# Design review: a minibinder for Cas2

Target, the bacterial CRISPR-associated endoribonuclease Cas2: MDTEKFKMGWLIVAFDLPVGTRKQRKQATDFRNFLVDDGFQMIQFSVYARACVSFARQETHVERLKKNLPPEGNVRAIFVTRAQWERSYVIQGSPASEQEAEDLPEQIQLW

Starting binder, a 73-residue minibinder: MSDLEGVTKEEIIRFAYSLQRQIPIMFGSDPKVLRAAGDNLLEDLRTFVESGQITEEDYEQIRRDLYRFLAEQ

Co-folded model of the target and the binder:
């Protein structure tokens, strides 16, 4: 009934960072590189995820996020269990969803 | 450990395979991305070996199955 004590699932990081200046774009790239180095991979534009198998692992990665935050913007971390992710709705768009991904060129093409 | 009381080795293994199946759903089909995601899952699962909740043999079986699964994607 209560699975709160043992949770295996995904730690998801979503962010919105300014990219109007070269300095801001570098800071965004540095943050994405940090996420990849810390084991996250992109699942959608500005949304990264990694497997996370315990509260101790969640705490570890959240603390690293706090120490490596960009100076501006919004960053959120949310944990979802395996079961919650499995029950999520996959709402597919037409090619418009892929068009939307194409309309975010600099972020997808950044290092 | 008391915060993991009642969680069996079999449950840990079942959940690990369930997460493995979600990897390509979450990350798509790029082999480099899939491999990185799998390696990150294995890093986390290592903590269960270190705590004695699963054996080294359990871990190695999961790892072999993971790499085989990802190669088929």
């Amino acid at each position: 009934m209560d699975t709160e004590k043992f949770k295996m699932g995904w730690l998801i990081v979503a962010f919105d960072l300014p990219v109007g200046t070269r300095k801001q774009r570098k800071q965004a790239t540095d943050f994405r590189n940090f996420l990849v180095d810390d084991g996250f991979q992109m699942i959608q534009f500005s949304v990264y995820a990694r497997a996370c198998v315990s509260f101790a692992r969640q705490e570890t990665h959240v603390e690293r996020l706090k120490k490596n935050l960009p100076p501006e913007g919004n960053v959120r971390a949310i944990f979802v269990t395996r079961a919650q992710w499995e029950r999520s709705y996959v709402i597919q768009g037409s090619p418009a969803s892929e068009q939307e991904a194409e309309d975010l060129p600099e972020q997808i093409q950044l290092w | 450990m008391s915060d993991l009381e009642g969680v069996t080795k079999e449950e840990i293994i079942r959940f690990a395979y369930s997460l493995q199946r979600q990897i390509p759903i979450m990350f798509g089909s790029d082999p480099k991305v899939l491999r990185a995601a799998g390696d990150n899952l294995l890093e986390d699962l290592r903590t269960f070996v270190e705590s004695g909740q699963i054996t080294e043999e359990d871990y190695e079986q999961i790892r072999r199955d993971l790499y085989r699964f990802l190669a088929e994607q």

The binder's first helix lies across target Phe6, Met8, Trp10, Ile43, Arg82 and Trp85. Its second meets target Gln41, Ala51, Val53 and the positively charged Arg50 and Arg57. All structures and binding effects here are predictions from computer models, not measurements.

Each design mutates the baseline, the best binder so far. Mutated positions always belong to the binder.

## Design 1: L4I

Leu4, in the binder's opening loop, has no stable target contact. In the computational screen, L4I is predicted to leave binding unchanged. Isoleucine also stays clear of the target, which probably explains the indifference. The baseline keeps leucine.

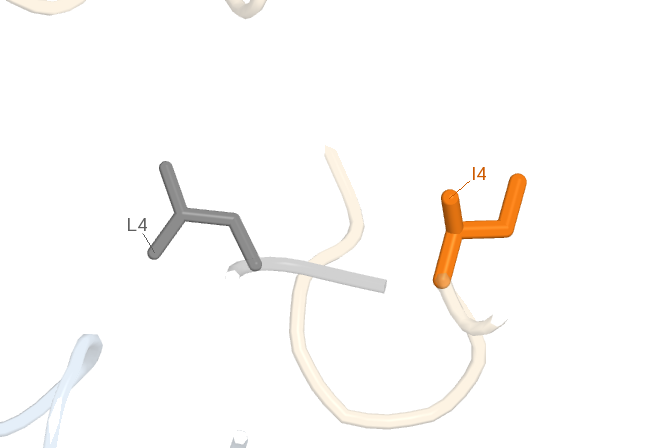
L4I, with the old binder overlaid on the new pose and no target residue near enough to draw; close-ups show old side chains gray, new ones orange and target residues blue. The close-ups each come from a single predicted structure, whose polar contacts are dashed; the description keeps to bonds found in a majority of the models.

## Design 2: F15G

Phe15, in the first helix, rests against target Phe6, Met8 and Arg82. With F15G, binding is expected to increase greatly, and this becomes the baseline. Glycine only grazes Met8 and Arg82, while binder Leu45 gains target Val53 and binder Leu19 loses Arg82. The ring may have crowded the interface, though the contacts do not explain so large a gain.

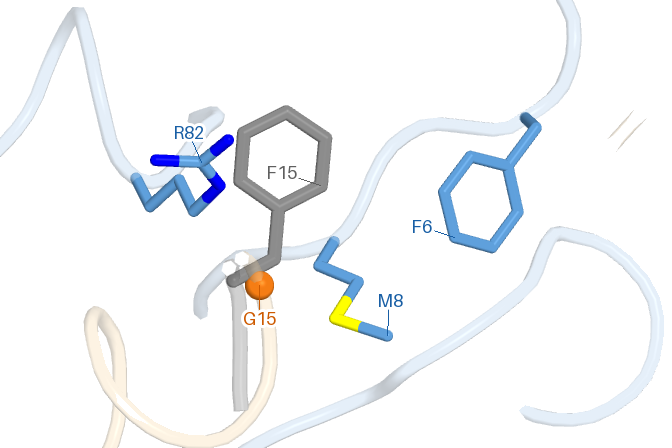
F15G with target Phe6, Met8 and Arg82.

## Design 3: S18A and E43R

Ser18, in the first helix, hydrogen-bonds to target Arg82; Glu43, in the second, forms a salt bridge with target Arg50. Together, the mutations impair predicted binding, and neither is kept. The pose shifts, alanine touches Arg82 without the hydrogen bond, and the new arginine puts positive charge beside Arg50. Either change could be responsible.

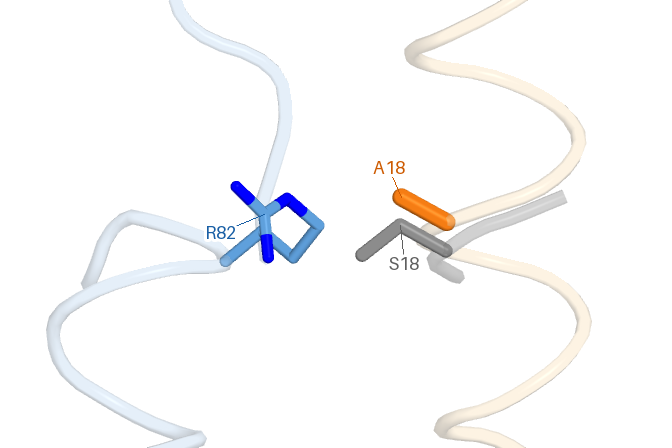
S18A with target Arg82.

## Design 4: D3E

Consider Asp3, a loop residue that touches target Ser54 and Phe55 and hydrogen-bonds to the backbone of Phe55 and Ala56. D3E makes no appreciable difference to predicted binding, so aspartate stays. Glutamate holds none of those contacts, suggesting that they contribute little.

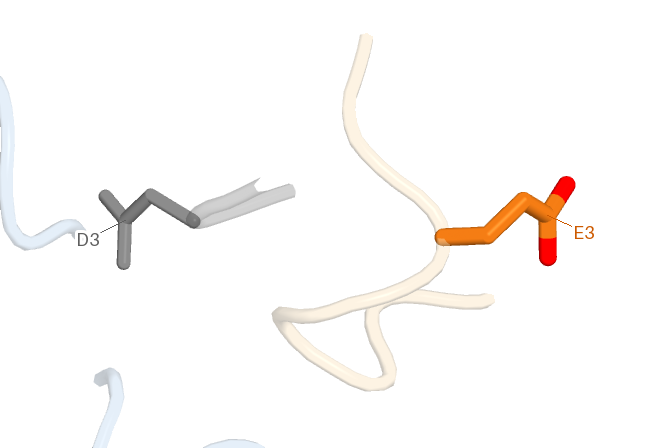
D3E, with the old binder overlaid on the new pose and no target residue near enough to draw.

## Design 5: I25W and T47E

Ile25, in the first helix, has no lasting target contact; Thr47, in the second, brushes target Val53 and Arg57. With both mutations, the binder is predicted to hold the target less firmly, and the baseline stands. In a shifted pose, tryptophan meets target Trp85, while glutamate touches Arg57 and hydrogen-bonds to target Ser54. These added contacts do not explain the loss.

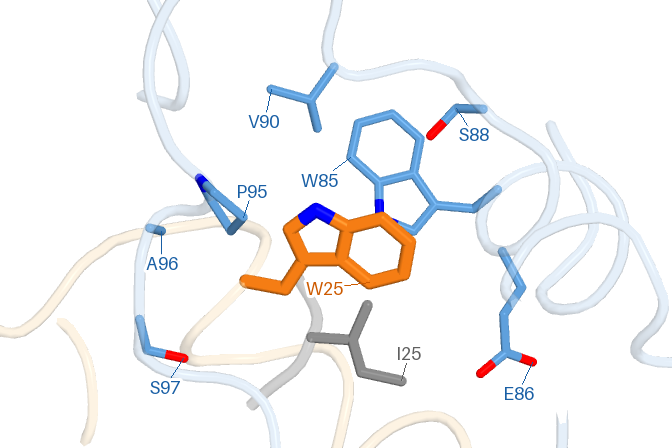
I25W with nearby target residues, including Trp85, Glu86 and Pro95.

## Design 6: A16L and D44R

Ala16, in the first helix, grazes target Met8. Asp44, in the second, forms salt bridges with target Arg50 and Arg57 and hydrogen-bonds to the Val53 backbone. The pair is predicted to weaken binding severely and is dropped. The binder adopts a different pose, with both new residues against target Trp111 and Arg44 near Arg57. Replacing attraction with repulsion is a likely cause, though leucine may contribute.

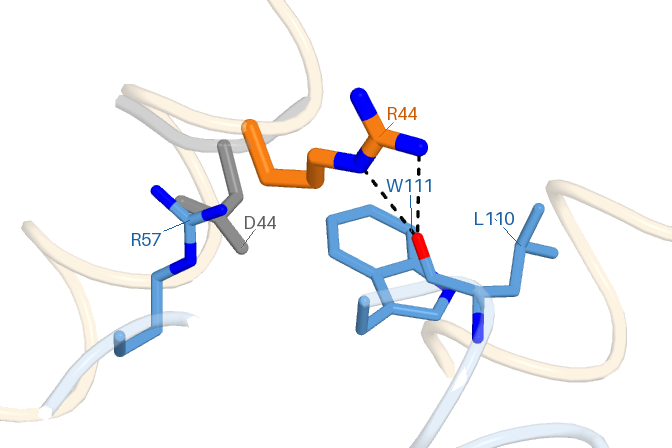
D44R with target Arg57, Leu110 and Trp111, the old binder overlaid on the new pose.

## Design 7: L45A

Leu45, in the second helix, leans on target Val53. With L45A, binding is expected to fall below the baseline, so leucine stays. Alanine scarcely reaches Val53, and the loss may reflect poorer hydrophobic packing there or within the binder.

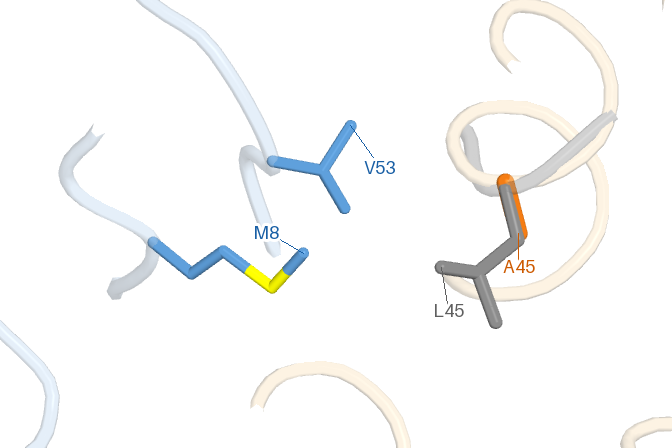
L45A with target Met8 and Val53.

## Design 8: D44E

Asp44 bridges target Arg50 and Arg57 and bonds to the Val53 backbone. Introducing D44E improves predicted binding and sets a new baseline. Glutamate retains those interactions, touches target Ala51 and Cys52, and hydrogen-bonds to target His61. Its extra methylene probably lets the same charge reach further. The pose also shifts: binder Thr47 settles against Arg57 and binder Gln53 against target Phe6, while binder Leu45 leaves Val53.

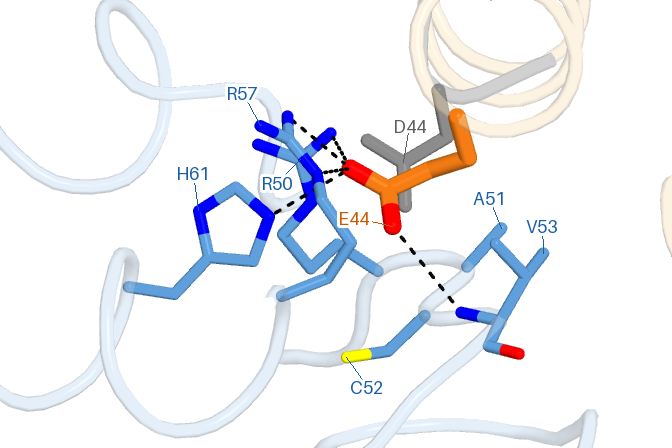
D44E with target Arg50, Ala51, Cys52, Val53, Arg57 and His61.

## Design 9: A16P

Consider Ala16 alone, with its faint contact to target Met8. A16P hurts predicted binding and is not kept. Proline makes fuller contact with Met8, but it lacks a backbone amide hydrogen and may distort the helix or crowd this spot.

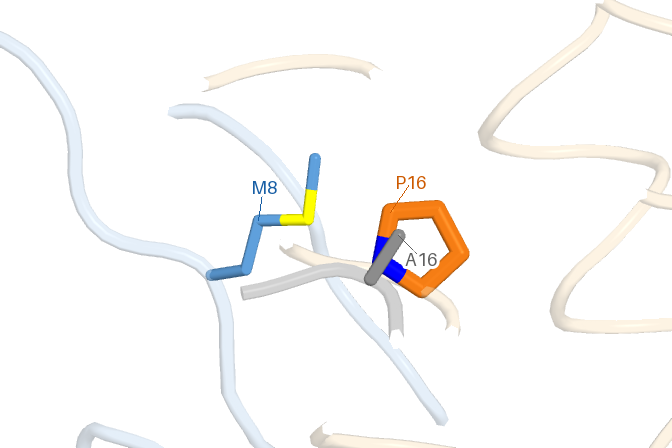
A16P with target Met8.

## Design 10: Q22M

Gln22, in the first helix, lies against target Trp10 and Trp85 and hydrogen-bonds to Trp10 and the Arg82 backbone. With Q22M, the modelled binder holds less firmly, so glutamine stays. Methionine touches all these residues and target Glu86, but loses the hydrogen bonds. Nonpolar contact apparently cannot replace them.

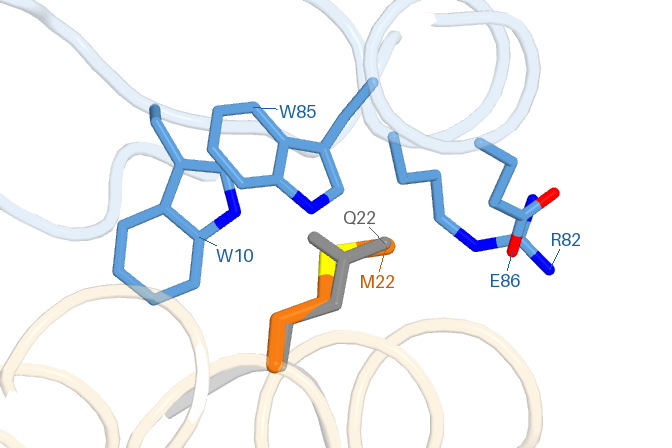
Q22M with target Trp10, Arg82, Trp85 and Glu86.

## Design 11: E44F

Glu44 engages target Arg50, Arg57, His61 and the Val53 backbone. E44F is predicted to weaken binding, and the baseline keeps glutamate. The ring contacts target Met8, Ala51, Cys52 and Val53, but the salt bridges and hydrogen bonds disappear. Together with the earlier variants, this suggests that the position needs negative charge.

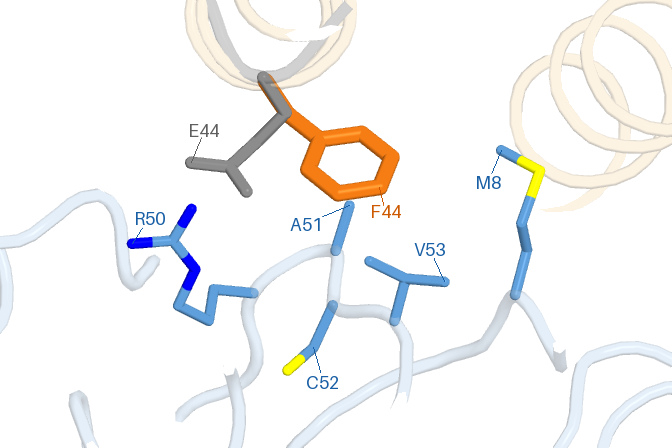
E44F with target Met8, Arg50, Ala51, Cys52 and Val53, the old binder overlaid on the new pose.

## Design 12: I25Q and T47I

Ile25 has no consistent target contact, and Thr47 now rests on target Arg57. With both mutations, binding is expected to increase, and the pair enters the baseline. Glutamine skims target Trp85 and Glu86, while isoleucine keeps the Arg57 contact. Binder Ile23 also gains target Trp10, and binder Ala36 gains target Gln41. Glutamine may suit an exposed edge and isoleucine the arginine's nonpolar stem, but their effects cannot be separated.

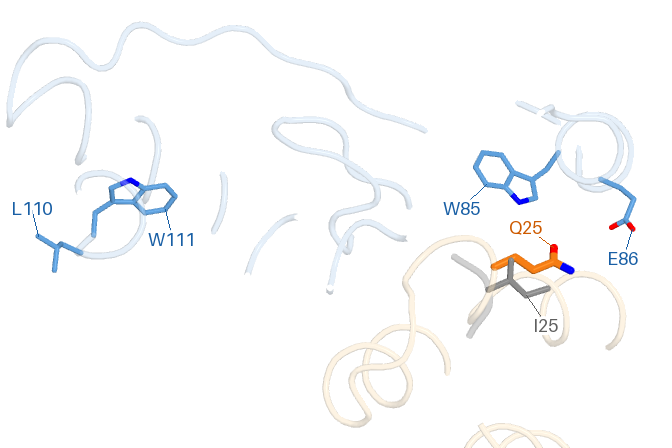
I25Q with target Trp85, Glu86, Leu110 and Trp111.

## Design 13: F48Y

Phe48, in the second helix, sits against target Phe6, Met8 and Val53. F48Y has essentially no effect on predicted binding, and phenylalanine stays. Tyrosine loses Phe6 but adds a hydrogen bond to the Val53 backbone, possibly an even trade.

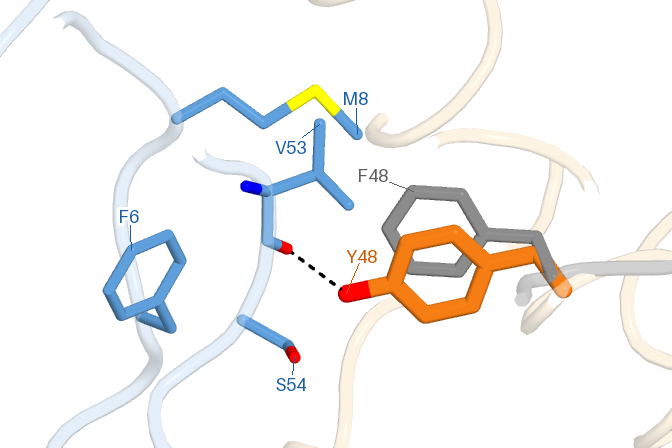
F48Y with target Phe6, Met8, Val53 and Ser54.

## Design 14: M26L

Consider Met26, in the first helix, nestled among target Trp10, Ile43 and Trp85. M26L leaves predicted binding about the same and is not carried forward. Leucine reaches the same residues, so either hydrophobic side chain seems to fit.

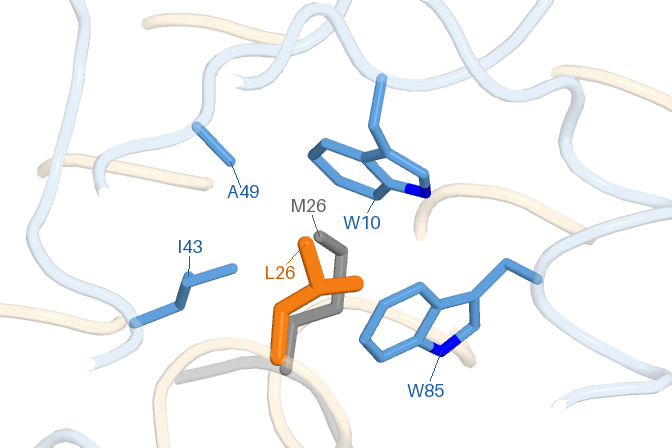
M26L with target Trp10, Ile43, Ala49 and Trp85.

## Design 15: I23V

Ile23, in the first helix, contacts target Trp10. With I23V, the binder is predicted to hold about as firmly, and isoleucine stays. The shorter valine only brushes Trp10, suggesting that close contact from this position is dispensable.

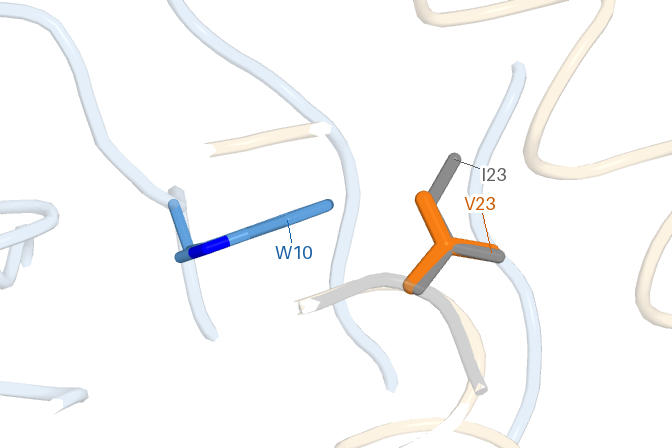
I23V with target Trp10.

## Design 16: A16V

Ala16 lightly touches target Met8. A16V is predicted to weaken binding and is dropped. Valine presses on Met8, while the binder's second helix loses contacts with target Arg50, Ala51 and Cys52. Every larger residue tried here accompanies a predicted loss, suggesting limited room, although valine also suits helices less well than alanine.

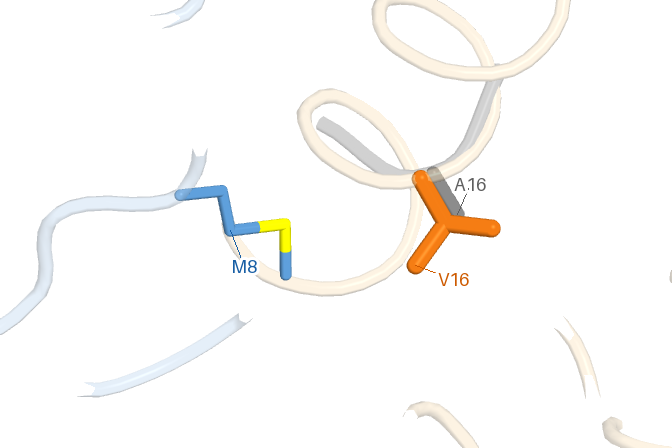
A16V with target Met8.

## The final design

The best binder is design 12, carrying F15G, I25Q, D44E and T47I. Its interface is modelled with confidence, and its predicted binding is far better than that of the start.

Final sequence: MSDLEGVTKEEIIRGAYSLQRQIPQMFGSDPKVLRAAGDNLLEELRIFVESGQITEEDYEQIRRDLYRFLAEQ

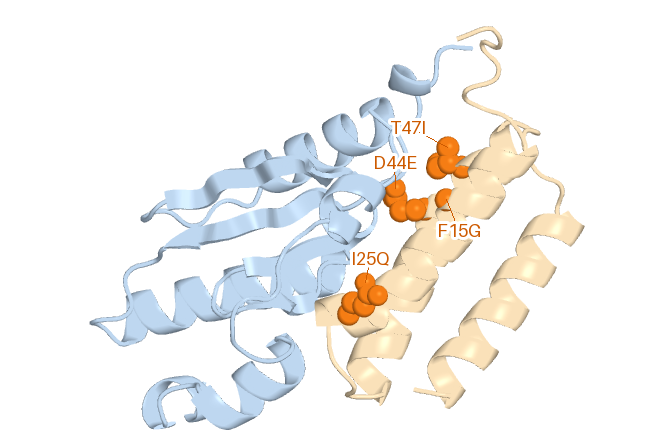
The final complex, with the target pale blue, the binder pale orange and side chains that differ from the start as orange spheres.

## What this target wants

The predictions favor an acid at binder position 44, preferably glutamate, reaching target Arg50, Arg57, His61 and the Val53 backbone. They also favor glutamine at 22, hydrogen-bonding to target Trp10 and the Arg82 backbone.

Hydrophobic residues surround these anchors. Binder Leu19, Met26 and Phe27 cover target Trp10 and its neighbors, and binder Phe48 covers Met8 and Val53. Leucine is tolerated at 26, valine at 23 and tyrosine at 48. Near target Met8, small residues fare best: glycine at 15 and alanine at 16. Gln25 and Ile47 are supported only as a pair, and the substitutions tried at loop positions 3 and 4 matter little.

The predictions argue against enlarging position 16, trimming Leu45 to alanine, or trading the polar anchors for nonpolar contact. Positive charge facing target Arg50 and Arg57 also looks unfavorable, though it appears only alongside other mutations.